Q: The target is an Ldh family oxidoreductase from the FCB group, possibly just one domain of it.

Target sequence: MYSLCNVKMNAQTSNWRVSSISDVRINHESLRKFVANIFVKAGLAPDEANIEAEVLVWANLRGIDSHGVLRIPSYLDSIDTGLMNTRPDIKTIKETPAVLFVDADRAMGPVVTTEVMNRVTEKAKSVGIGWGLLRENTHQGAMGYYS

Starting binder: MRRRRDDDDDAEVRLRRIRDSALAIIEEALSDLAPDSPDGRALYEAFLEAIRGRPNGSGRPAFRVD

Here is the predicted structure of the unmutated complex.
């Protein structure tokens, strides 16, 4: 799927203030692990942190850099202020064979949206259509990930 | 448009807007990177550049993911 990326570290620069024109490449698996570790330190369970990292890194892989790892500081600020909840009490408001309606309790948007979309996909396989509705959700990252 | 001065000002402003608690978490995760790993050092530099923001007007990312 993805090749190992070799970041061409200028061996003469231990200086992390590299100019914006630097041609830096990062392995996507290494980036996912790093991003997941950030979110574990912020309070997400490891499996949720992995989902969060996958969604953000996917955006970078697709060239949607405005919705990739650049979002991490704002997501961490939202966790700190309580706008994003790392320990949500997620409730199913209504579920039928075709419909899933969930109160996300301000859960991390990428985490809860991934969960809901997976369940809605199974409904579509079972009964030909699936509708997922979320309330009290938070920023979901790049929406193309879920299509 | 004063690209160099504007770029430096924008990045500095963004860094100042990051809450101390968020920055502390990012710095802690950066310190967990393997000290001798080529990917660790490159990731450290690339991630710091990414959170400072993009280059002025170019639209190019601070780093690329493969």
């Amino acid at each position: 799927m993805y090749s190992l990326c070799n970041v061409k570290m200028n061996a003469q620069t231990s200086n992390w203030r590299v100019s914006s024109i630097s041609d830096v490449r990062i392995n996507h698996e290494s980036l996912r692990k790093f991003v997941a570790n950030i979110f574990v330190k912020a309070g997400l369970a490891p499996d949720e942190a992995n989902i969060e990292a996958e969604v953000l890194v996917w955006a970078n892989l697709r060239g949607i850099d405005s919705h990739g790892v650049l979002r991490i500081p704002s997501y961490l600020d939202s966790i700190d202020t309580g706008l994003m909840n790392t320990r949500p009490d997620i409730k199913t408001i209504k579920e039928t064979p075709a419909v899933l309606f969930v109160d996300a309790d301000r859960a991390m948007g990428p985490v809860v949206t991934t969960e809901v979309m997976n369940r809605v996909t199974e409904k579509a396989k079972s009964v030909g259509i699936g509708w997922g509705l979320l309330r009290e959700n938070t920023h979901q990252g790049a929406m193309g990930y879920y299509s | 448009m004063r690209r160099r001065r504007d770029d430096d000002d924008d990045a500095e402003v963004r860094l100042r807007r990051i809450r101390d608690s968020a920055l502390a978490i990012i710095e802690e995760a950066l310190s967990d990177l393997a000290p001798d790993s080529p990917d660790g050092r490159a990731l450290y530099e690339a991630f710091l550049e990414a959170i400072r923001g993009r280059p002025n007007g170019s639209g190019r990312p601070a780093f690329r993911v493969d």

A: Every structure and outcome here is computed, with effects drawn from comparing predicted interfaces rather than from measurements.

Q: Were the binder to carry L43N, Y44L and A62G, how would it fare against its parent, the best design so far?

A: It is predicted to be far worse, and the model cannot place it reliably. Binder L43 normally rests against target I26, L31 and F34, while Y44 and A62 make little contact. Polar asparagine plausibly suits that greasy patch poorly, though any of the three could contribute.

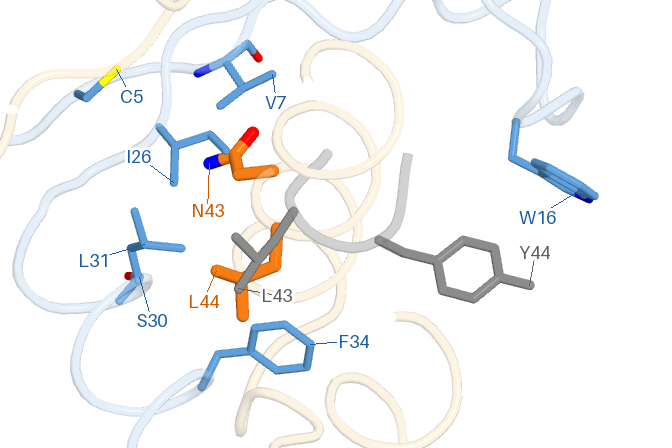
L43N and Y44L near target I26, L31 and F34, with old side chains gray, new ones orange and target residues blue. The close-ups each come from a single predicted structure, whose polar contacts are dashed; the text follows the consensus of the predictions, so the two can differ.

Q: True or false: A29Q strengthens predicted binding.

A: False; it gets far weaker, with no dependable pose. Binder A29 sits against target F34, I38 and K41, where a longer, polar side chain probably fits badly.

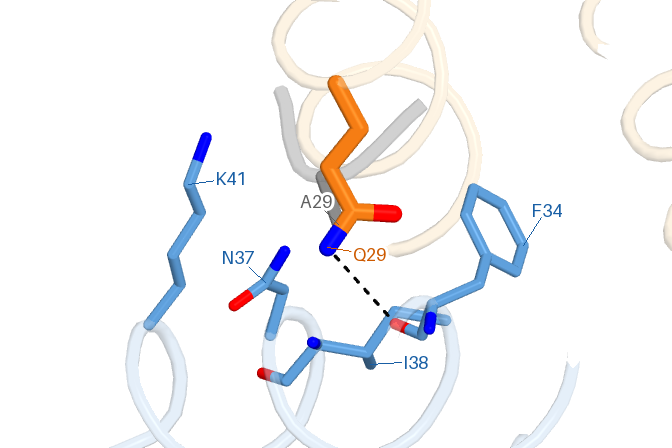
A29Q beside target F34, N37, I38 and K41.

Q: Are L33W, A42I and F63W likely to make the binder stickier?

A: No, likely less sticky, and the placement is uncertain. In the parent, L33 touches target F34, A42 grazes target V24, and F63 meets target V24, I26 and V69. Each substitution adds bulk, so crowding is possible.

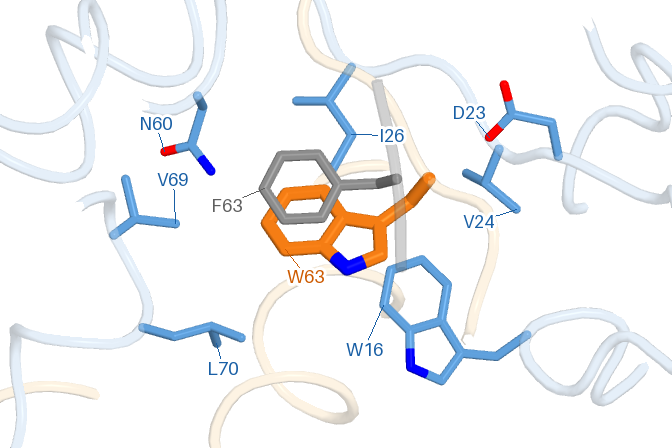
F63W near target V24, I26 and V69.

Q: What consequence do I25K, L33T and A46R have?

A: Predicted binding weakens, again without a trustworthy pose. Binder I25 lies among target I38, K41, A42 and L76, mostly nonpolar company for a lysine. Shortening L33 beside target F34 or putting arginine near target I26 could also hurt.

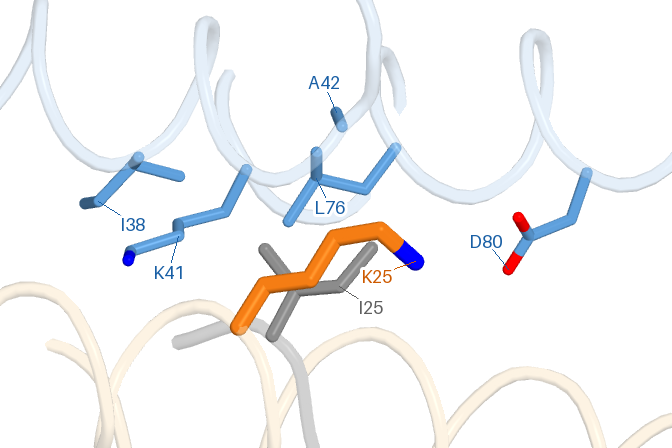
I25K near target I38, K41, A42 and L76.

Q: Does the A50I variant lose affinity?

A: No, it is predicted to gain affinity and becomes the parent. Alanine only skims target V69 and L70, whereas isoleucine settles against both and P73, apparently filling spare hydrophobic space. The pose shifts, and binder F47 also reaches target L31.

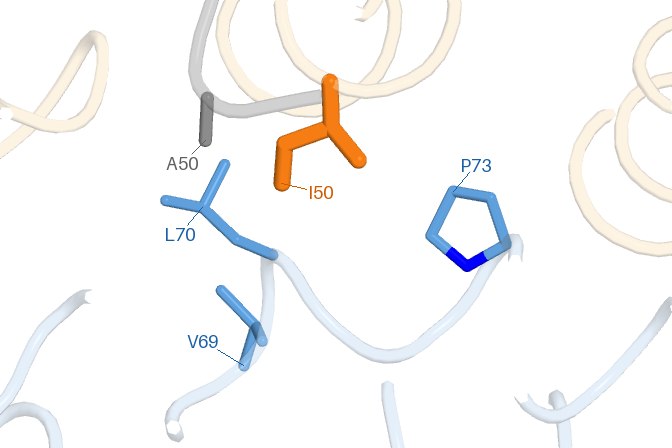
A50I beside target V69, L70 and P73.

Q: How would the binder fare with A42Y?

A: Likely far worse than the parent. Binder A42 now touches target I26, but tyrosine finds no steady partner. The binder moves, losing the salt bridge from its E28 to target K41 and its contact from D39 to target S30. The rigid ring may be hard to accommodate.

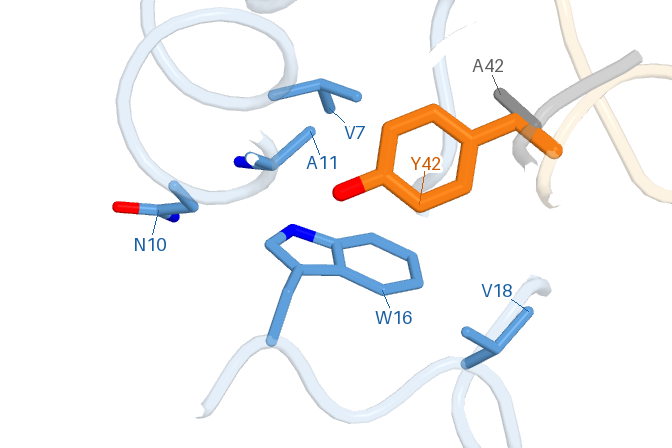
A42Y with target V7, N10, A11, W16 and V18, the old binder laid onto the new pose.

Q: True or false: L23Q, A29Q and G59R improve predicted binding.

A: False; it weakens. Binder Q29 keeps target F34 and I38 but trades K41 for N37, and the shifted pose loses the hydrogen bond from binder D32 to N37. Neither Q23 nor R59 engages the target steadily. A29Q is the natural suspect, given its earlier result.

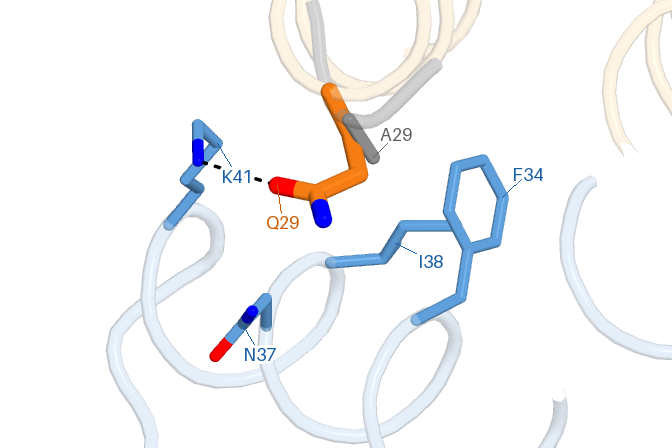
A29Q among target F34, N37, I38 and K41.

Q: Are P61N and D66V likely to make it stickier?

A: Yes, likely stickier, and both are carried forward. Binder N61 keeps proline's contact with target D65 and adds L70. V66 gives up a salt bridge to target R25 but still leans on it, retains the backbone pairing with I26 and H28, and adds a hydrogen bond to H28. Valine favors strands, which may help, but the credit cannot be divided.

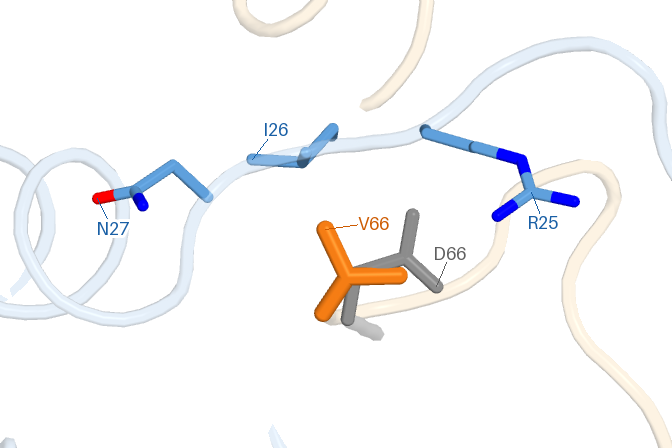
D66V beside target R25, I26 and N27.

Q: What do I25L and A62P do to binding?

A: The modelled binding becomes weaker. Binder residue 25 exchanges target I38 for K41, while P62, like alanine, only brushes the target. The pose shifts and binder E28 loses its salt bridge to K41. Isoleucine's branching may fit better, or proline may constrain the loop.

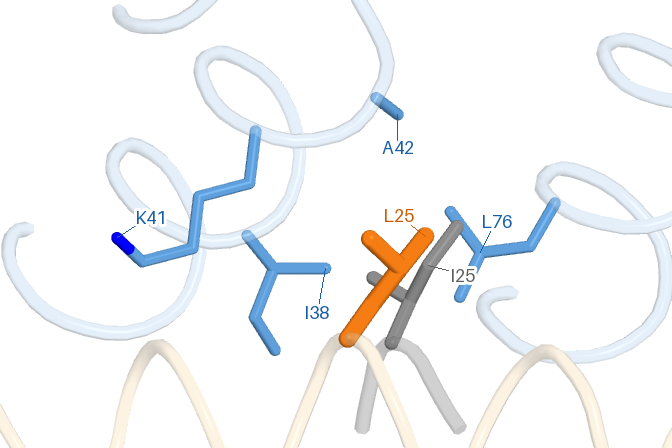
I25L near target I38, K41, A42 and L76.

Q: Does a variant with L30A, R54H and P55Y lose affinity?

A: No, it gains predicted affinity and is the new parent. Binder R54 hardly reached target L70, and P55 had no steady partner. Now H54 lies against target P73 and S74, and both H54 and Y55 hydrogen-bond to target D77. A30 still touches target F34, and in the shifted pose binder A29 gains a backbone hydrogen bond to target N37. Polar rings seem well suited to the exposed aspartate.

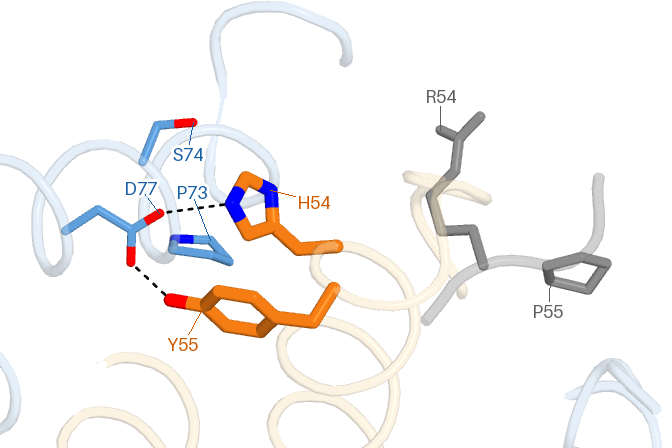
R54H and P55Y beside target P73, S74 and D77, the old binder laid onto the new pose.

Q: Were the binder to carry I18Q, how would it compare?

A: Likely on par, so the parent stays. Either side chain rests against target D77, suggesting that this spot does not need a hydrophobic residue.

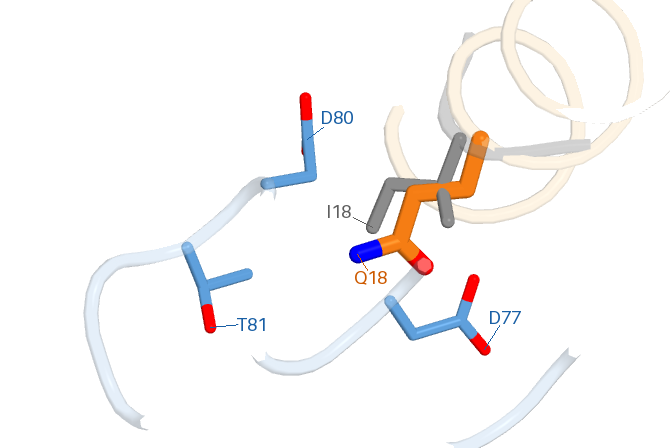
I18Q near target D77, D80 and T81, the old binder laid onto the new pose.

Q: True or false: I18Q with A42R strengthens predicted binding.

A: False; it is essentially unchanged. Binder R42 keeps target I26, adds V24 and hydrogen-bonds to the backbone of R25, while binder D39 slips off I26. Flexible arginine may find room that tyrosine could not, although the parents differ.

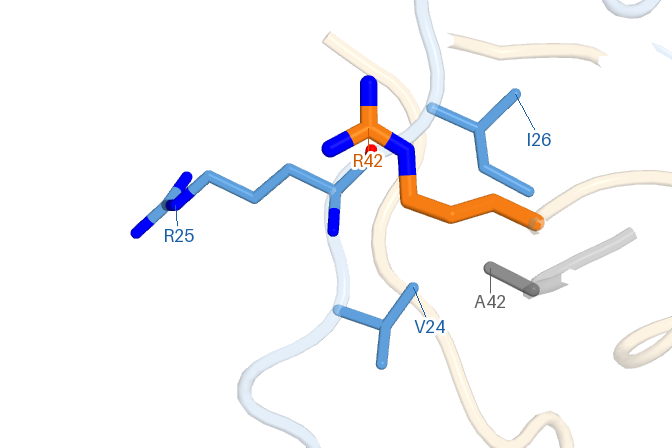
A42R beside target V24, R25 and I26.

Q: Is E28P likely to make the binder stickier?

A: No, likely less sticky. Proline still touches target K41, but neighboring binder A29 loses its contact and hydrogen bond with target N37. Proline cannot donate a backbone hydrogen bond and probably distorts the first helix.

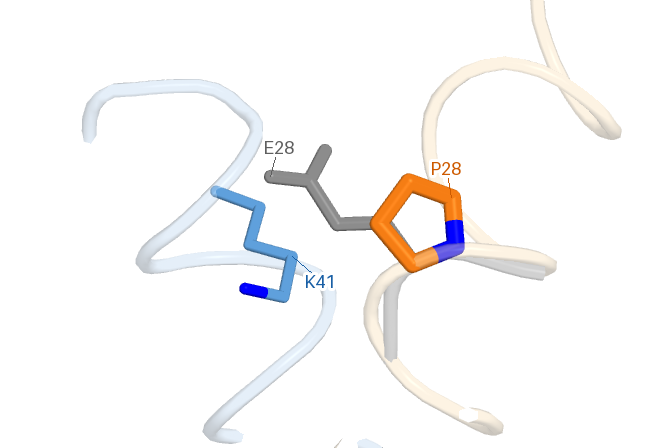
E28P beside target K41.

Q: What consequence does F47L have?

A: Binding is expected to weaken. Binder F47 spans target L31, F34, V35, I38, V69 and I72, whereas leucine reaches only F34 and I38. It seemingly leaves this hydrophobic pocket underfilled.

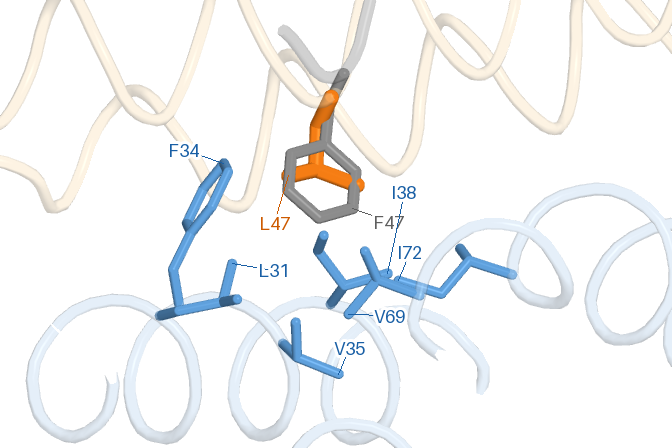
F47L among target L31, F34, V35, I38, V69 and I72.

Q: Does the L43F variant lose affinity?

A: Yes, predicted affinity is lost. The ring meets the same target residues as leucine, I26, S30, L31 and F34, but binder D39 loses target I26 and its hydrogen bond to the backbone of N27. The extra bulk may push neighbors away.

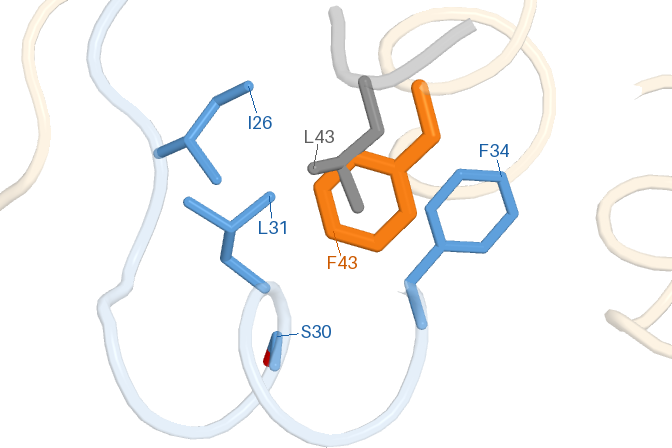
L43F among target I26, S30, L31 and F34.

Q: How would I18Q, S37L and A62P fare together?

A: Likely level with the parent. Binder L37 reaches target S30 and F34, which serine did not, but binder A29 and L33 lose F34, so the gain may be cancelled. Q18 stays on target D77, and P62 only grazes the target.

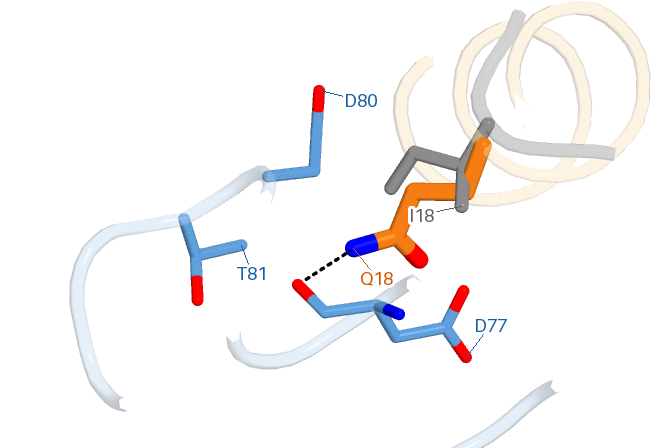
I18Q near target D77, D80 and T81.

Q: True or false: I18Q, E49R and V66D improve predicted binding.

A: False; it stays about the same. Binder Q18 now hydrogen-bonds to target D80, and residue 49 remains unengaged. D66 loses valine's contact with target R25 and its backbone pairing with I26 and H28. The contacts don't explain why that costs so little, and valine's share of the earlier gain stays uncertain.

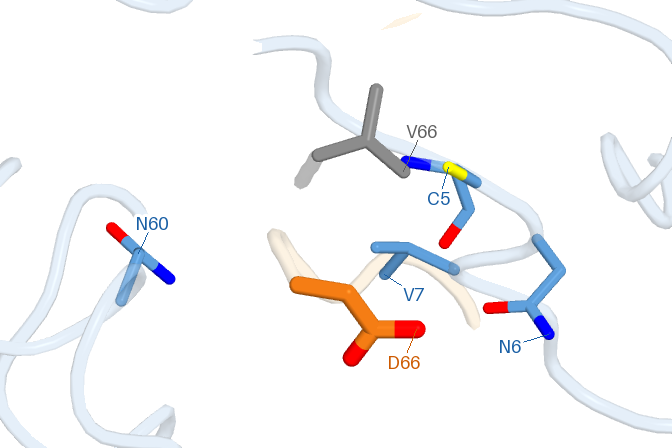
V66D with target C5, N6, V7 and N60, the old binder laid onto the new pose.

Q: Is L43I likely to make it stickier?

A: No, likely less sticky. Isoleucine keeps target I26, S30 and F34 but misses L31, and binder D39 again loses its hydrogen bond to target N27. Shape appears to matter here as well as hydrophobicity.

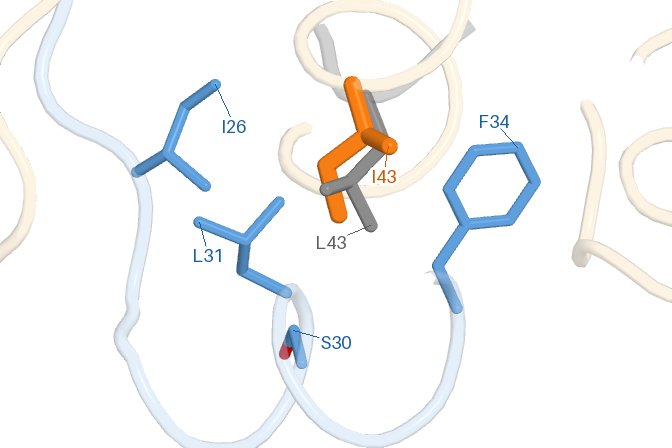
L43I among target I26, S30, L31 and F34.

Q: What does Y55Q do to binding?

A: It becomes weaker in the prediction. Tyrosine lies against target D77 and hydrogen-bonds to it, while glutamine holds no steady contact. This suggests that Y55 contributes to the earlier three-substitution gain.

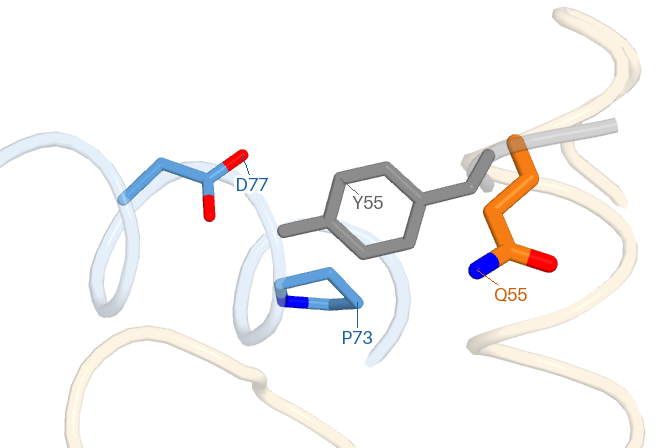
Y55Q near target P73 and D77.

Q: Which design is best overall?

A: The one carrying L30A, A50I, R54H, P55Y, P61N and D66V. It is predicted to bind far better than the start, with a confidently modelled interface.

Its sequence: MRRRRDDDDDAEVRLRRIRDSALAIIEEAASDLAPDSPDGRALYEAFLEIIRGHYNGSGRNAFRVV

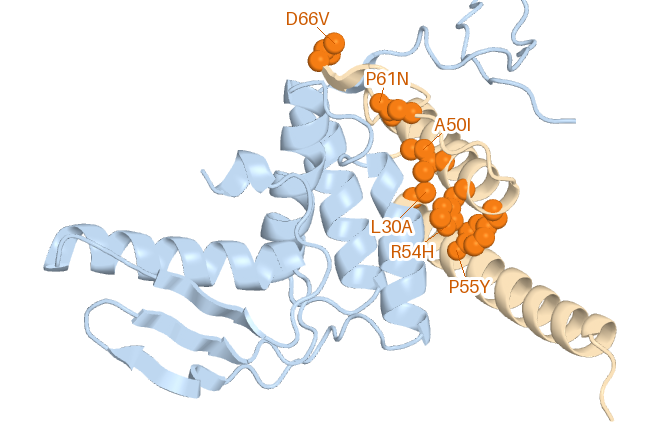
The final complex, with the target pale blue, the binder pale orange and side chains that differ from the start as orange spheres.

Q: What does this target want from a binder?

A: The predictions favor a closely fitted hydrophobic core on the binder's second helix: leucine at 43 against target I26, L31 and F34, phenylalanine at 47 in the adjoining pocket, and isoleucine at 50 by target L70 and P73. At the rim, they favor tyrosine at 55 hydrogen-bonding to target D77, accompanied by histidine at 54.

On the first helix, they favor a small residue at 29, with I25 against target I38 and D32 pairing with target N37 and K41. The binder's F63 covers target V24 and I26, and residues 64 to 66 form a strand alongside the target's, though these roles are less well isolated. Binder position 18 tolerates glutamine.

The predictions argue against proline at binder position 28, glutamine at 29, tyrosine at 42, reshaping L43, shrinking F47 and swapping Y55 for glutamine.